Antibody substitutions at a charged site on a DUF6894 protein

The site on this DUF6894 family protein from Bradyrhizobium sp. LHD-71 mixed acidic and basic side chains with small hydrophobic patches. An antibody Fv covering it had to compensate for the water displaced from those charges while fitting against both loops and a helix.

Target sequence: MPRYFFNVYNGTERHVDDVGEVLLGCREAWHEATISAGQSLRGLDGKLLLGSDWCMEVLDESGHKLYSLHVSATVHE

Starting Fv: VH: QVQLVESGGGLVKPGGSLRLSCAASGFTFSDAVMNWVRQAPGKGLEWVGRIISNKGGVTTDHAAPVKGRFAISRDDSENTLYLQMNSLKTEDTAVYYCTTKLSIAGVPFFRTLDVWGQGTMVTVSS VL: DIQMTQSPSSLSASVGDRVTITCRAGQSVDFKLNWYQQKPGKAPKLLIYAADNLQSGVPSRFSGSGSGTDFTLTISSLQREDFATYYCQQGYSTYSFGGGTKVEIK

Here is the predicted structure of the unmutated complex.
Amino acid sequence: MPRYFFNVYNGTERHVDDVGEVLLGCREAWHEATISAGQSLRGLDGKLLLGSDWCMEVLDESGHKLYSLHVSATVHE
Amino acid sequence: QVQLVESGGGLVKPGGSLRLSCAASGFTFSDAVMNWVRQAPGKGLEWVGRIISNKGGVTTDHAAPVKGRFAISRDDSENTLYLQMNSLKTEDTAVYYCTTKLSIAGVPFFRTLDVWGQGTMVTVSS
Amino acid sequence: DIQMTQSPSSLSASVGDRVTITCRAGQSVDFKLNWYQQKPGKAPKLLIYAADNLQSGVPSRFSGSGSGTDFTLTISSLQREDFATYYCQQGYSTYSFGGGTKVEIK
């Protein structure tokens, strides 16, 4: 079964996933990415600095980027 | 049935060597990230290292106290994980567990350890 | 490597008590904090993964909470079989365990 990697940039530091997860395919990898992103955003508890980006990248074993999920916050006057 | 069984523990003098084995069954071993975790008598858990099978061979990582002295290997055709321990010190005395994460639908990913063997005791003493 | 500080190191409690154990990481570990139970002479058992998700077969009296650096394991009504040592473990960059919390019968 293929292995997928989930890298995260949280606005201040980059977390490289060097372990990965074995999943049935890329649809399952996307599903896991959306669940993980939801958990990560909940866990920030308002600590994501306004004007910052949060990004998750999903890669395959060859290092090809399959998906990017971006969350950004903007302050409006 | 998913099972991990450690063996090869025993008494060894400081400076000696020992090789631990972990026999795995009930899952696709080559897909699994395999870990060693140790526990000194009366003390807490300490991660020792991990090994991943990938396209180009294996990738290993070790905790600082054992780096350069311990080597993790695996034989995917025999479903067996190994720990070669060299230059043993009295502080290496511990129960050694092999452990891994099994992905089952709906389980979040990232370095959980949900399958454990029963451990094998290594005693380093003069 | 990320330092994990557990408190208290031990506690005494009676059956039926609410027990709270805390774990602090030296830097943010996001939601990637796991809890394990270990009974004497046995291997650790995963209780809680990703901060607040119960592992299959774990009683609902166990719950986890927190994110970032501060995490809590709660046992809502302590049972005789819950007397054990509990460990937190971060999975953010490597694998680091807290020092453990021994829960003893009063």
């Amino acid at each position: 079964m293929p292995r997928y990697f989930f890298n995260v940039y949280n606005g201040t530091e980059r977390h490289v996933d060097d372990v990965g997860e074995v999943l049935l395919g890329c649809r399952e990898a996307w599903h896991e990415a959306t669940i993980s992103a939801g958990q990560s955003l909940r866990g920030l508890d308002g600590k994501l600095l306004l004007g910052s980006d949060w990004c998750m990248e999903v890669l395959d074993e060859s290092g090809h980027k399959l998906y990017s999920l971006h969350v950004s916050a903007t302050v409006h006057e | 049935q998913v099972q991990l069984v450690e063996s090869g523990g025993g008494l060894v003098k400081p400076g000696g060597s020992l090789r631990l084995s972990c026999a795995a069954s009930g899952f696709t071993f080559s897909d699994a990230v395999m870990n060693w975790v140790r526990q000194a008598p009366g003390k807490g858990l300490e991660w020792v290292g991990r090994i991943i099978s990938n396209k180009g061979g294996v990738t290993t990582d070790h905790a600082a106290p054992v780096k350069g002295r311990f080597a993790i290997s695996r034989d995917d055709s025999e479903n067996t994980l190994y720990l070669q321990m060299n230059s043993l010190k009295t502080e290496d005395t511990a129960v050694y567990y092999c452990t891994t994460k099994l992905s089952i639908a709906g389980v979040p990913f990232f370095r959980t350890l949900d399958v454990w063997g029963q451990g094998t005791m290594v005693t380093v003493s003069s | 490597d990320i330092q994990m500080t557990q408190s208290p190191s031990s506690l005494s409690a009676s059956v039926g008590d609410r027990v709270t154990i805390t774990c602090r990481a030296g830097q943010s570990v996001d939601f990637k904090l796991n809890w394990y139970q270990q009974k004497p002479g046995k291997a650790p058992k995963l209780l809680i993964y990703a901060a607040d998700n119960l592992q299959s077969g774990v009683p609902s009296r166990f719950s986890g909470s927190g994110s970032g650096t501060d995490f809590t394991l709660t046992i809502s009504s302590l049972q005789r079989e819950d007397f054990a040592t509990y460990y937190c473990q971060q999975g953010y960059s490597t694998y680091s365990f807290g020092g453990g919390t021994k829960v003893e019968i009063k």

All structures and binding effects described here were computed and would need confirming by experiment. Numbering is sequential along each chain. Antibody residues are labelled heavy or light, and all others belong to the target. Each round was compared with the parent sequence, the best design up to that point.

1. Heavy Ile52Leu/Arg111Met underperformed the starting design in silico. Heavy Ile52 in CDR-H2 and heavy Arg111 in CDR-H3 had both rested against Val19, and the arginine had formed a salt bridge with Asp18. Methionine cannot supply that charge, a plausible cost, but the variant could not be placed reliably on the target.

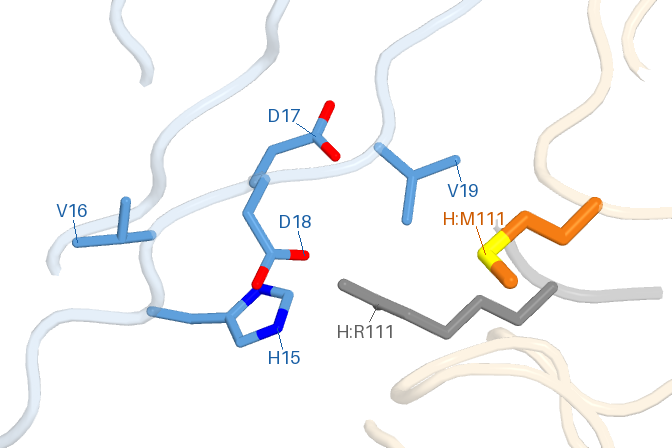
Heavy Arg111Met near target Asp18 and Val19, with the old side chain gray, the new one orange and target residues blue. These views use one predicted model apiece and draw its polar contacts as dashes; some don't hold up in repeat predictions, and the text doesn't count them.

2. With heavy Asp31Gln and light Asp30Glu, the modelled interaction got weaker. In CDR-H1, heavy Asp31 had contacted Val22 and hydrogen-bonded to Arg3 through its backbone, while light Asp30 in CDR-L1 had bonded to Ser40. Longer side chains may have fitted poorly, although no dependable structure emerged to show this.

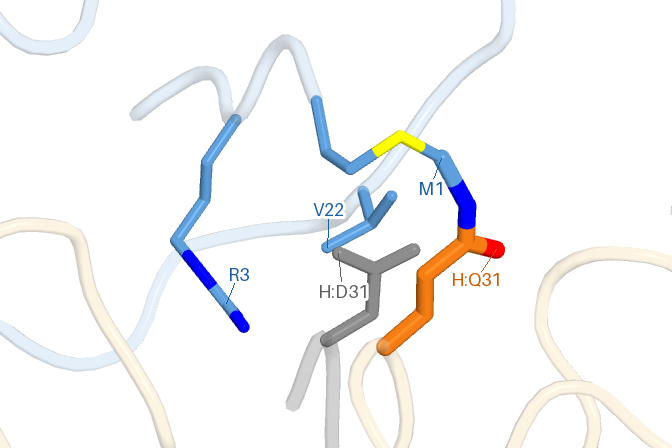
Heavy Asp31Gln near target Met1, Arg3 and Val22.

3. Heavy Val33Thr/Lys101His was predicted to destabilize the complex. Heavy Val33 in CDR-H1 had covered Val19, and heavy Lys101 in CDR-H3 had paired with Glu21. The new geometry was uncertain, but threonine adds polarity at a hydrophobic contact, and mostly neutral histidine would replace lysine's charge poorly.

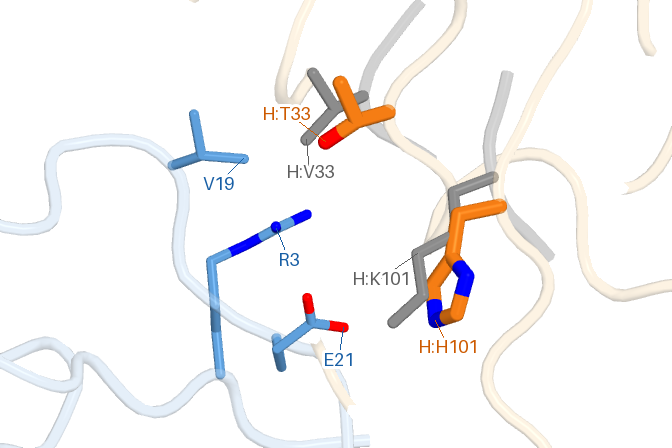
Heavy Val33Thr/Lys101His near target Arg3, Val19 and Glu21.

4. Heavy Val33Pro/Phe109Gly strengthened the modelled interaction and was carried forward. Proline kept the Val19 contact. In CDR-H3, heavy Phe109 had lain against Phe6, Glu21, Glu32 and Ser36, whereas glycine only skimmed the target, and neighbouring heavy Pro108 now met Ser36. Removing the ring may have let the loop settle better, though neither substitution was tested alone.

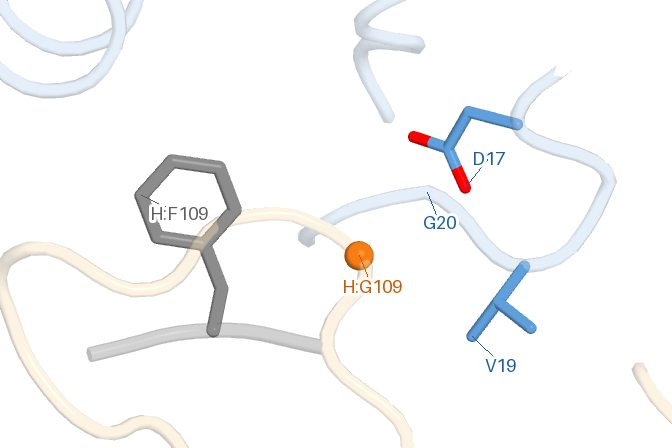
Heavy Phe109Gly near target Asp17, Val19 and Gly20, with the old binder overlaid on the new pose.

5. Heavy Ala105Arg was predicted to stabilize the complex and entered the parent sequence. This CDR-H3 alanine had scarcely reached Glu32 on the target helix. The longer, positive arginine formed a salt bridge with it, the likely source of the gain. Light Asn53 and the heavy Gly106 backbone also acquired hydrogen bonds to Gln39.

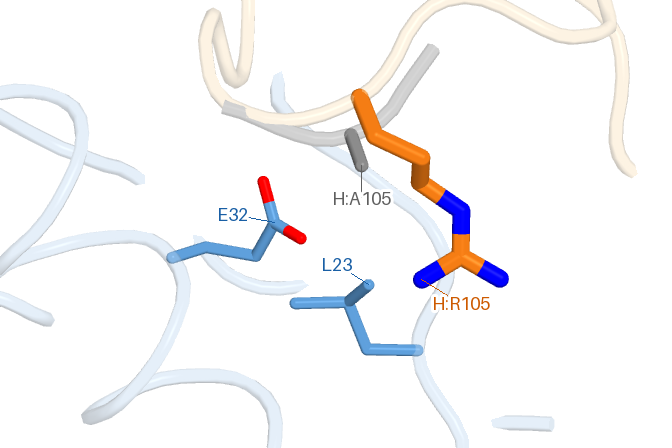
Heavy Ala105Arg near target Leu23 and Glu32.

6. Heavy Lys55Gly/Arg111Lys/Thr112Ile with light Tyr92Ser outperformed the parent sequence in silico and replaced it. Heavy Lys111 preserved the Asp18 salt bridge and Val19 contact, while heavy positions 55 and 112 remained marginal or unengaged. Light Ser92 in CDR-L3 gave up tyrosine's packing and backbone hydrogen bond with His15. Heavy Arg50 and heavy Ile52 gained packing against Val19 and Arg3, respectively, but these mixed changes offered no clear explanation.

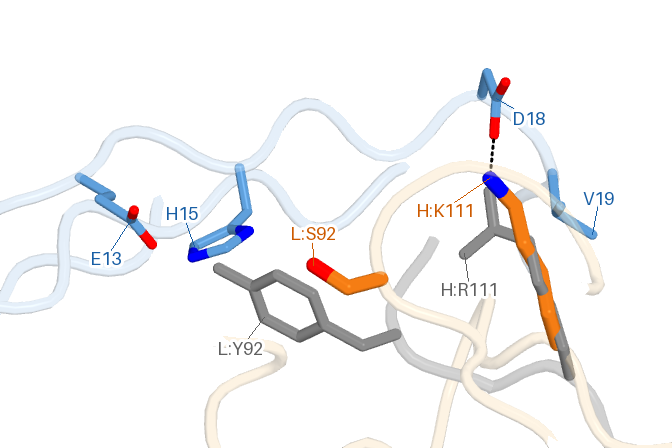
Heavy Arg111Lys and light Tyr92Ser near target His15, Asp18 and Val19.

7. Heavy Phe110Gln left the modelled interaction essentially unchanged and was not retained. The CDR-H3 phenylalanine had only grazed Ser36, and glutamine found no steady partner. The ring therefore seemed to contribute little, and losing the bond from light Asn53 to Gln39 had no evident cost.

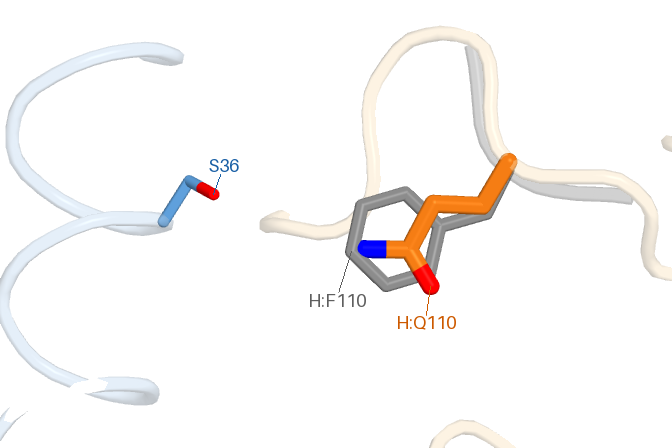
Heavy Phe110Gln near target Ser36.

8. Heavy Arg50Gln/Gly106Asn with light Phe31Leu/Asn53Asp made the modelled interaction much weaker. Heavy position 50 in CDR-H2 lost its Asp18 salt bridge, heavy position 106 its backbone bonds to Glu32 and Gln39, and light position 53 its bond to Gln39. Light position 31 shifted from Ser40 to Gln39, Arg42 and Gly43. The polar losses, which included the heavy Arg105 salt bridge, probably outweighed the new packing.

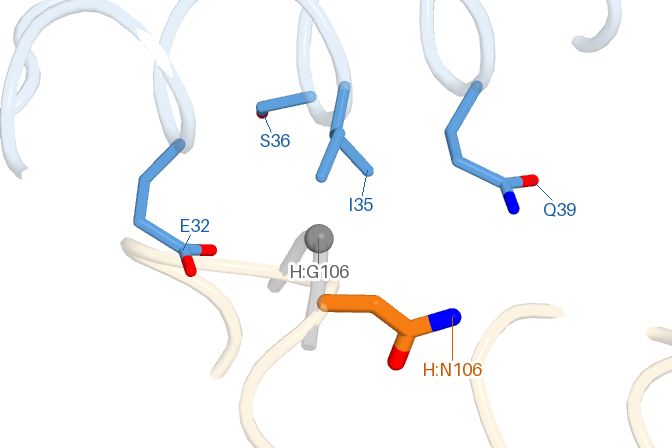
Heavy Gly106Asn near target Glu32, Ile35 and Gln39.

9. On its own, heavy Arg50Tyr was predicted to destabilize the complex greatly. Tyrosine still contacted Val19 and hydrogen-bonded to Asp18, but a neutral hydroxyl apparently could not replace arginine's charge pairing. Heavy Arg105 also lost its bridge to Glu32, and heavy Gly109 its backbone bond to Glu21.

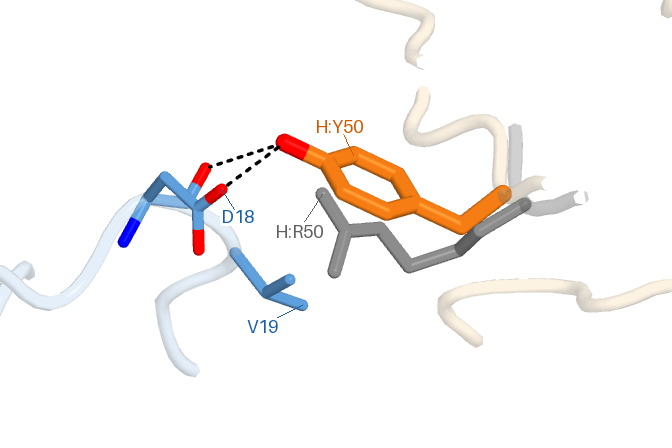
Heavy Arg50Tyr near target Asp18 and Val19.

10. Light Lys32Leu underperformed in silico. The CDR-L1 lysine had only brushed His15, and leucine made no lasting contact, so local changes explained little. The effect may have been indirect, since the links from heavy Arg105 to Glu32 and heavy Gly109 to Glu21 disappeared.

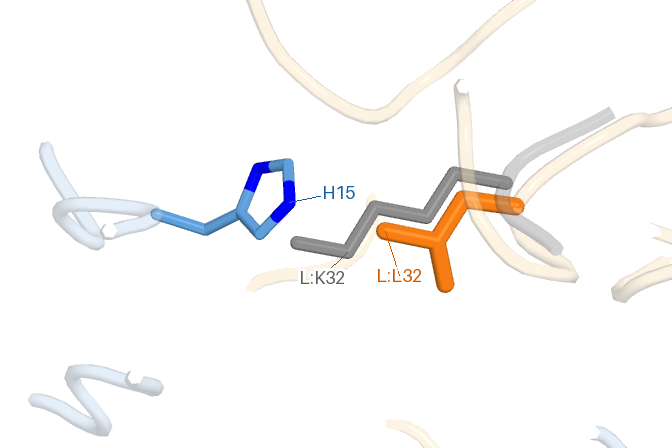
Light Lys32Leu near target His15.

11. After heavy Val107Ala/Gly109Tyr/Leu113Phe and light Ser92Tyr, the modelled interaction was far weaker. Heavy Tyr109 exchanged the backbone bond to Glu21 for packing against Val8, Asp17 and Met56 and hydrogen bonds to Ser36 and Ser40. Light Tyr92 engaged Glu13 and His15, while heavy positions 107 and 113 stayed peripheral. Despite the added contacts, bulk at heavy position 109 may have disturbed the loop's fit.

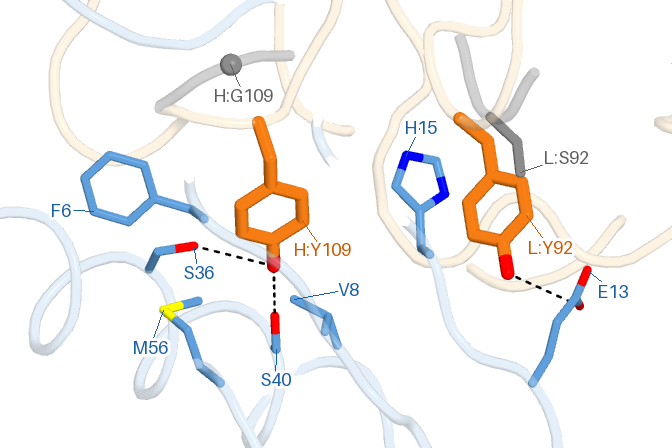
Heavy Gly109Tyr and light Ser92Tyr near target Val8, Glu13, His15, Ser36 and Ser40.

12. Heavy Arg50Tyr/Val107Ala underperformed by a wide margin in silico. Tyrosine again reduced the Asp18 salt bridge to a hydrogen bond and packing, while heavy position 107 made only glancing contact before and after. Given round 9, the missing charge was the likelier cause.

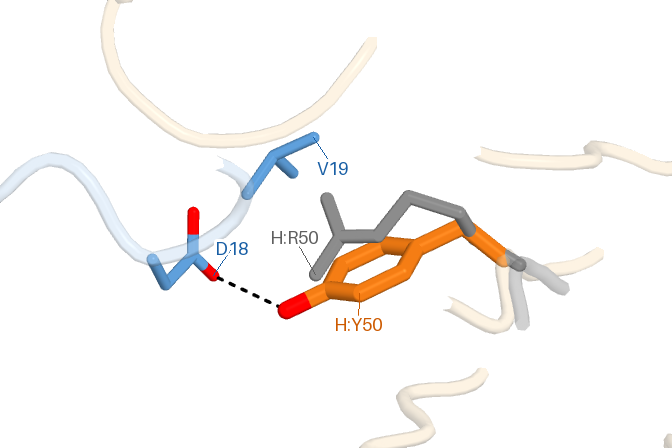
Heavy Arg50Tyr beside target Asp18 and Val19.

13. Heavy Arg50Ser/Asn54Arg/Pro108Ala with light Asp30Gly was predicted to destabilize the complex severely. Heavy Ser50 reached neither Asp18 nor Val19. Heavy Arg54 traded a bond to Arg3 for contacts with Phe5 and the Glu61 backbone, heavy Ala108 made backbone bonds to Glu32 and Ser36, and light position 30 remained marginal. The new bonds apparently could not offset the losses, including the Asp18 pairing.

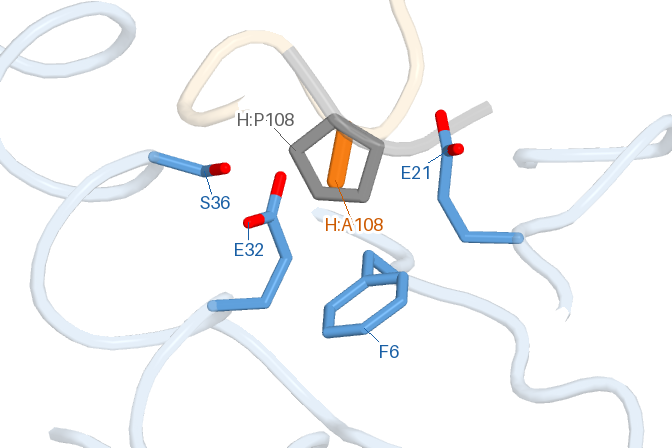
Heavy Pro108Ala near target Phe6, Glu21, Glu32 and Ser36.

14. Heavy Gly57Asp weakened the modelled interaction. Neither residue touched the target steadily, leaving the cause unclear. Elsewhere, heavy Gly109 lost its backbone bond to Glu21, while heavy Ser53 gained one to Arg3.

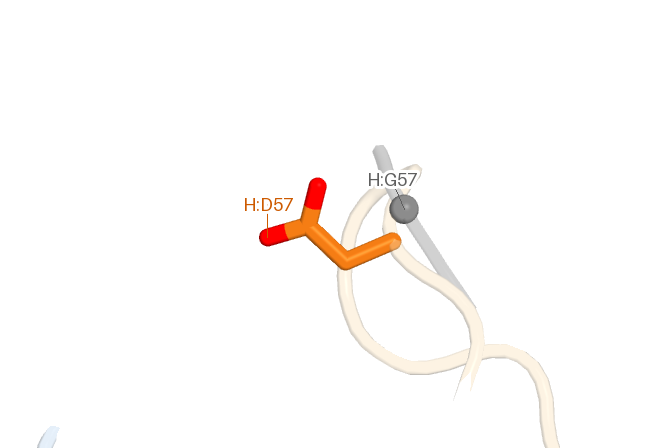
Heavy Gly57Asp, with no target residue close enough to draw.

15. Heavy Pro33Val/Val107Ser/Gly109Phe with light Asp30Gly greatly underperformed in silico. In the parent sequence, heavy Pro33 had met Val19 and heavy Gly109 had bonded to Glu21, with the other two positions hardly engaged. No trustworthy arrangement was obtained, but reversing both substitutions from round 4 plausibly contributed.

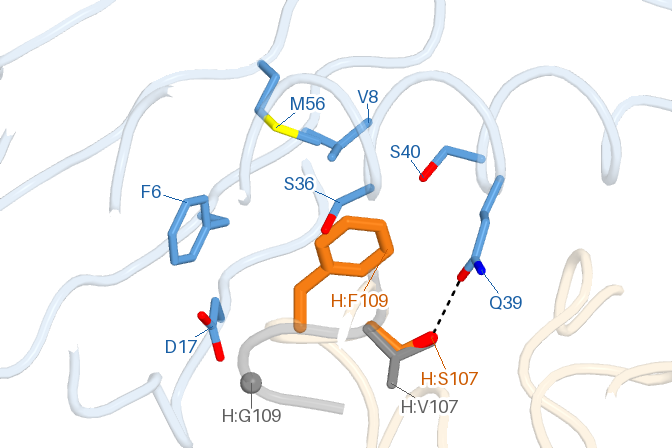
Heavy Val107Ser/Gly109Phe near target Phe6, Ser36, Gln39 and Ser40.

16. With heavy Gly106Asp, the modelled interaction became much weaker. Glycine's backbone had bonded to Glu32 and Gln39, whereas aspartate held no steady contact, and light Asp52 lost its salt bridge to Arg42. A side chain here may have distorted the loop, with repulsion from Glu32 adding to the cost.

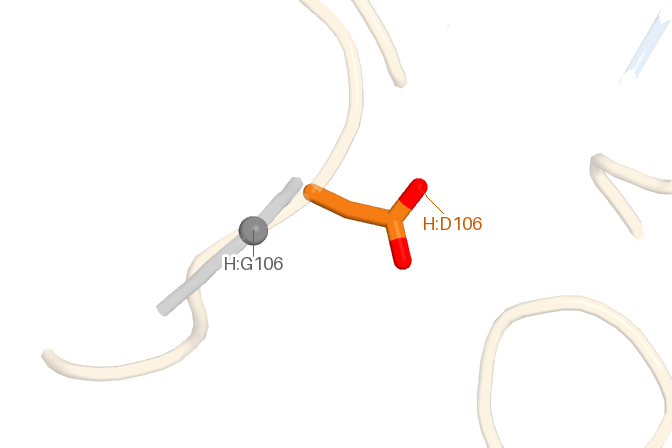
Heavy Gly106Asp, with the old binder overlaid on the new pose and no target residue close enough to draw.

The best design came from round 6 and carried heavy Val33Pro/Lys55Gly/Ala105Arg/Phe109Gly/Arg111Lys/Thr112Ile and light Tyr92Ser. It far outperformed the starting Fv in silico, although its interface was predicted with only moderate confidence.

Final Fv: VH: QVQLVESGGGLVKPGGSLRLSCAASGFTFSDAPMNWVRQAPGKGLEWVGRIISNGGGVTTDHAAPVKGRFAISRDDSENTLYLQMNSLKTEDTAVYYCTTKLSIRGVPGFKILDVWGQGTMVTVSS VL: DIQMTQSPSSLSASVGDRVTITCRAGQSVDFKLNWYQQKPGKAPKLLIYAADNLQSGVPSRFSGSGSGTDFTLTISSLQREDFATYYCQQGSSTYSFGGGTKVEIK

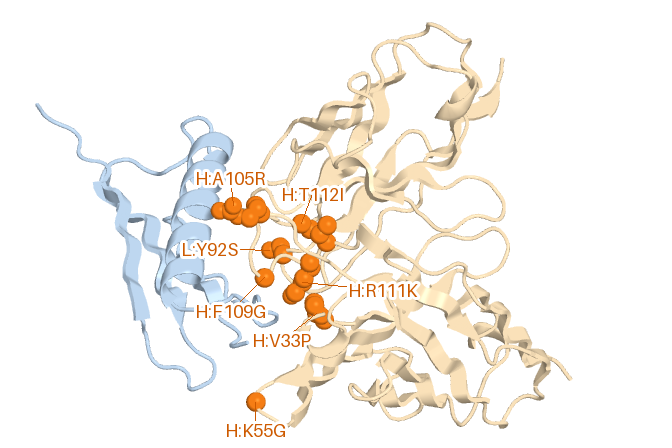
The final complex, with the target pale blue, the binder pale orange and side chains that differ from the start shown as orange spheres.

Overall, the predictions favored positive side chains facing the target's acids: heavy Arg50 and heavy Lys111 at Asp18, heavy Lys101 at Glu21, and heavy Arg105 at Glu32. Single substitutions supported the two arginines most directly. They also favored a compact CDR-H3, with glycines at heavy positions 106 and 109 bonding through the backbone and heavy Pro108 lying against Phe6, Glu21 and Ser36, although heavy positions 108 and 109 were never varied alone.

Nonpolar heavy Pro33 and heavy Ile52 covered Val19, while light Phe31, light Asp52 and light Asn53 met the helix at Ser40, Arg42 and Gln39, respectively. The changes to avoid, by these predictions, were neutral residues at heavy position 50, aspartate at heavy positions 57 and 106, leucine at light position 32 and, probably, aromatic bulk at heavy position 109, even where it added contacts.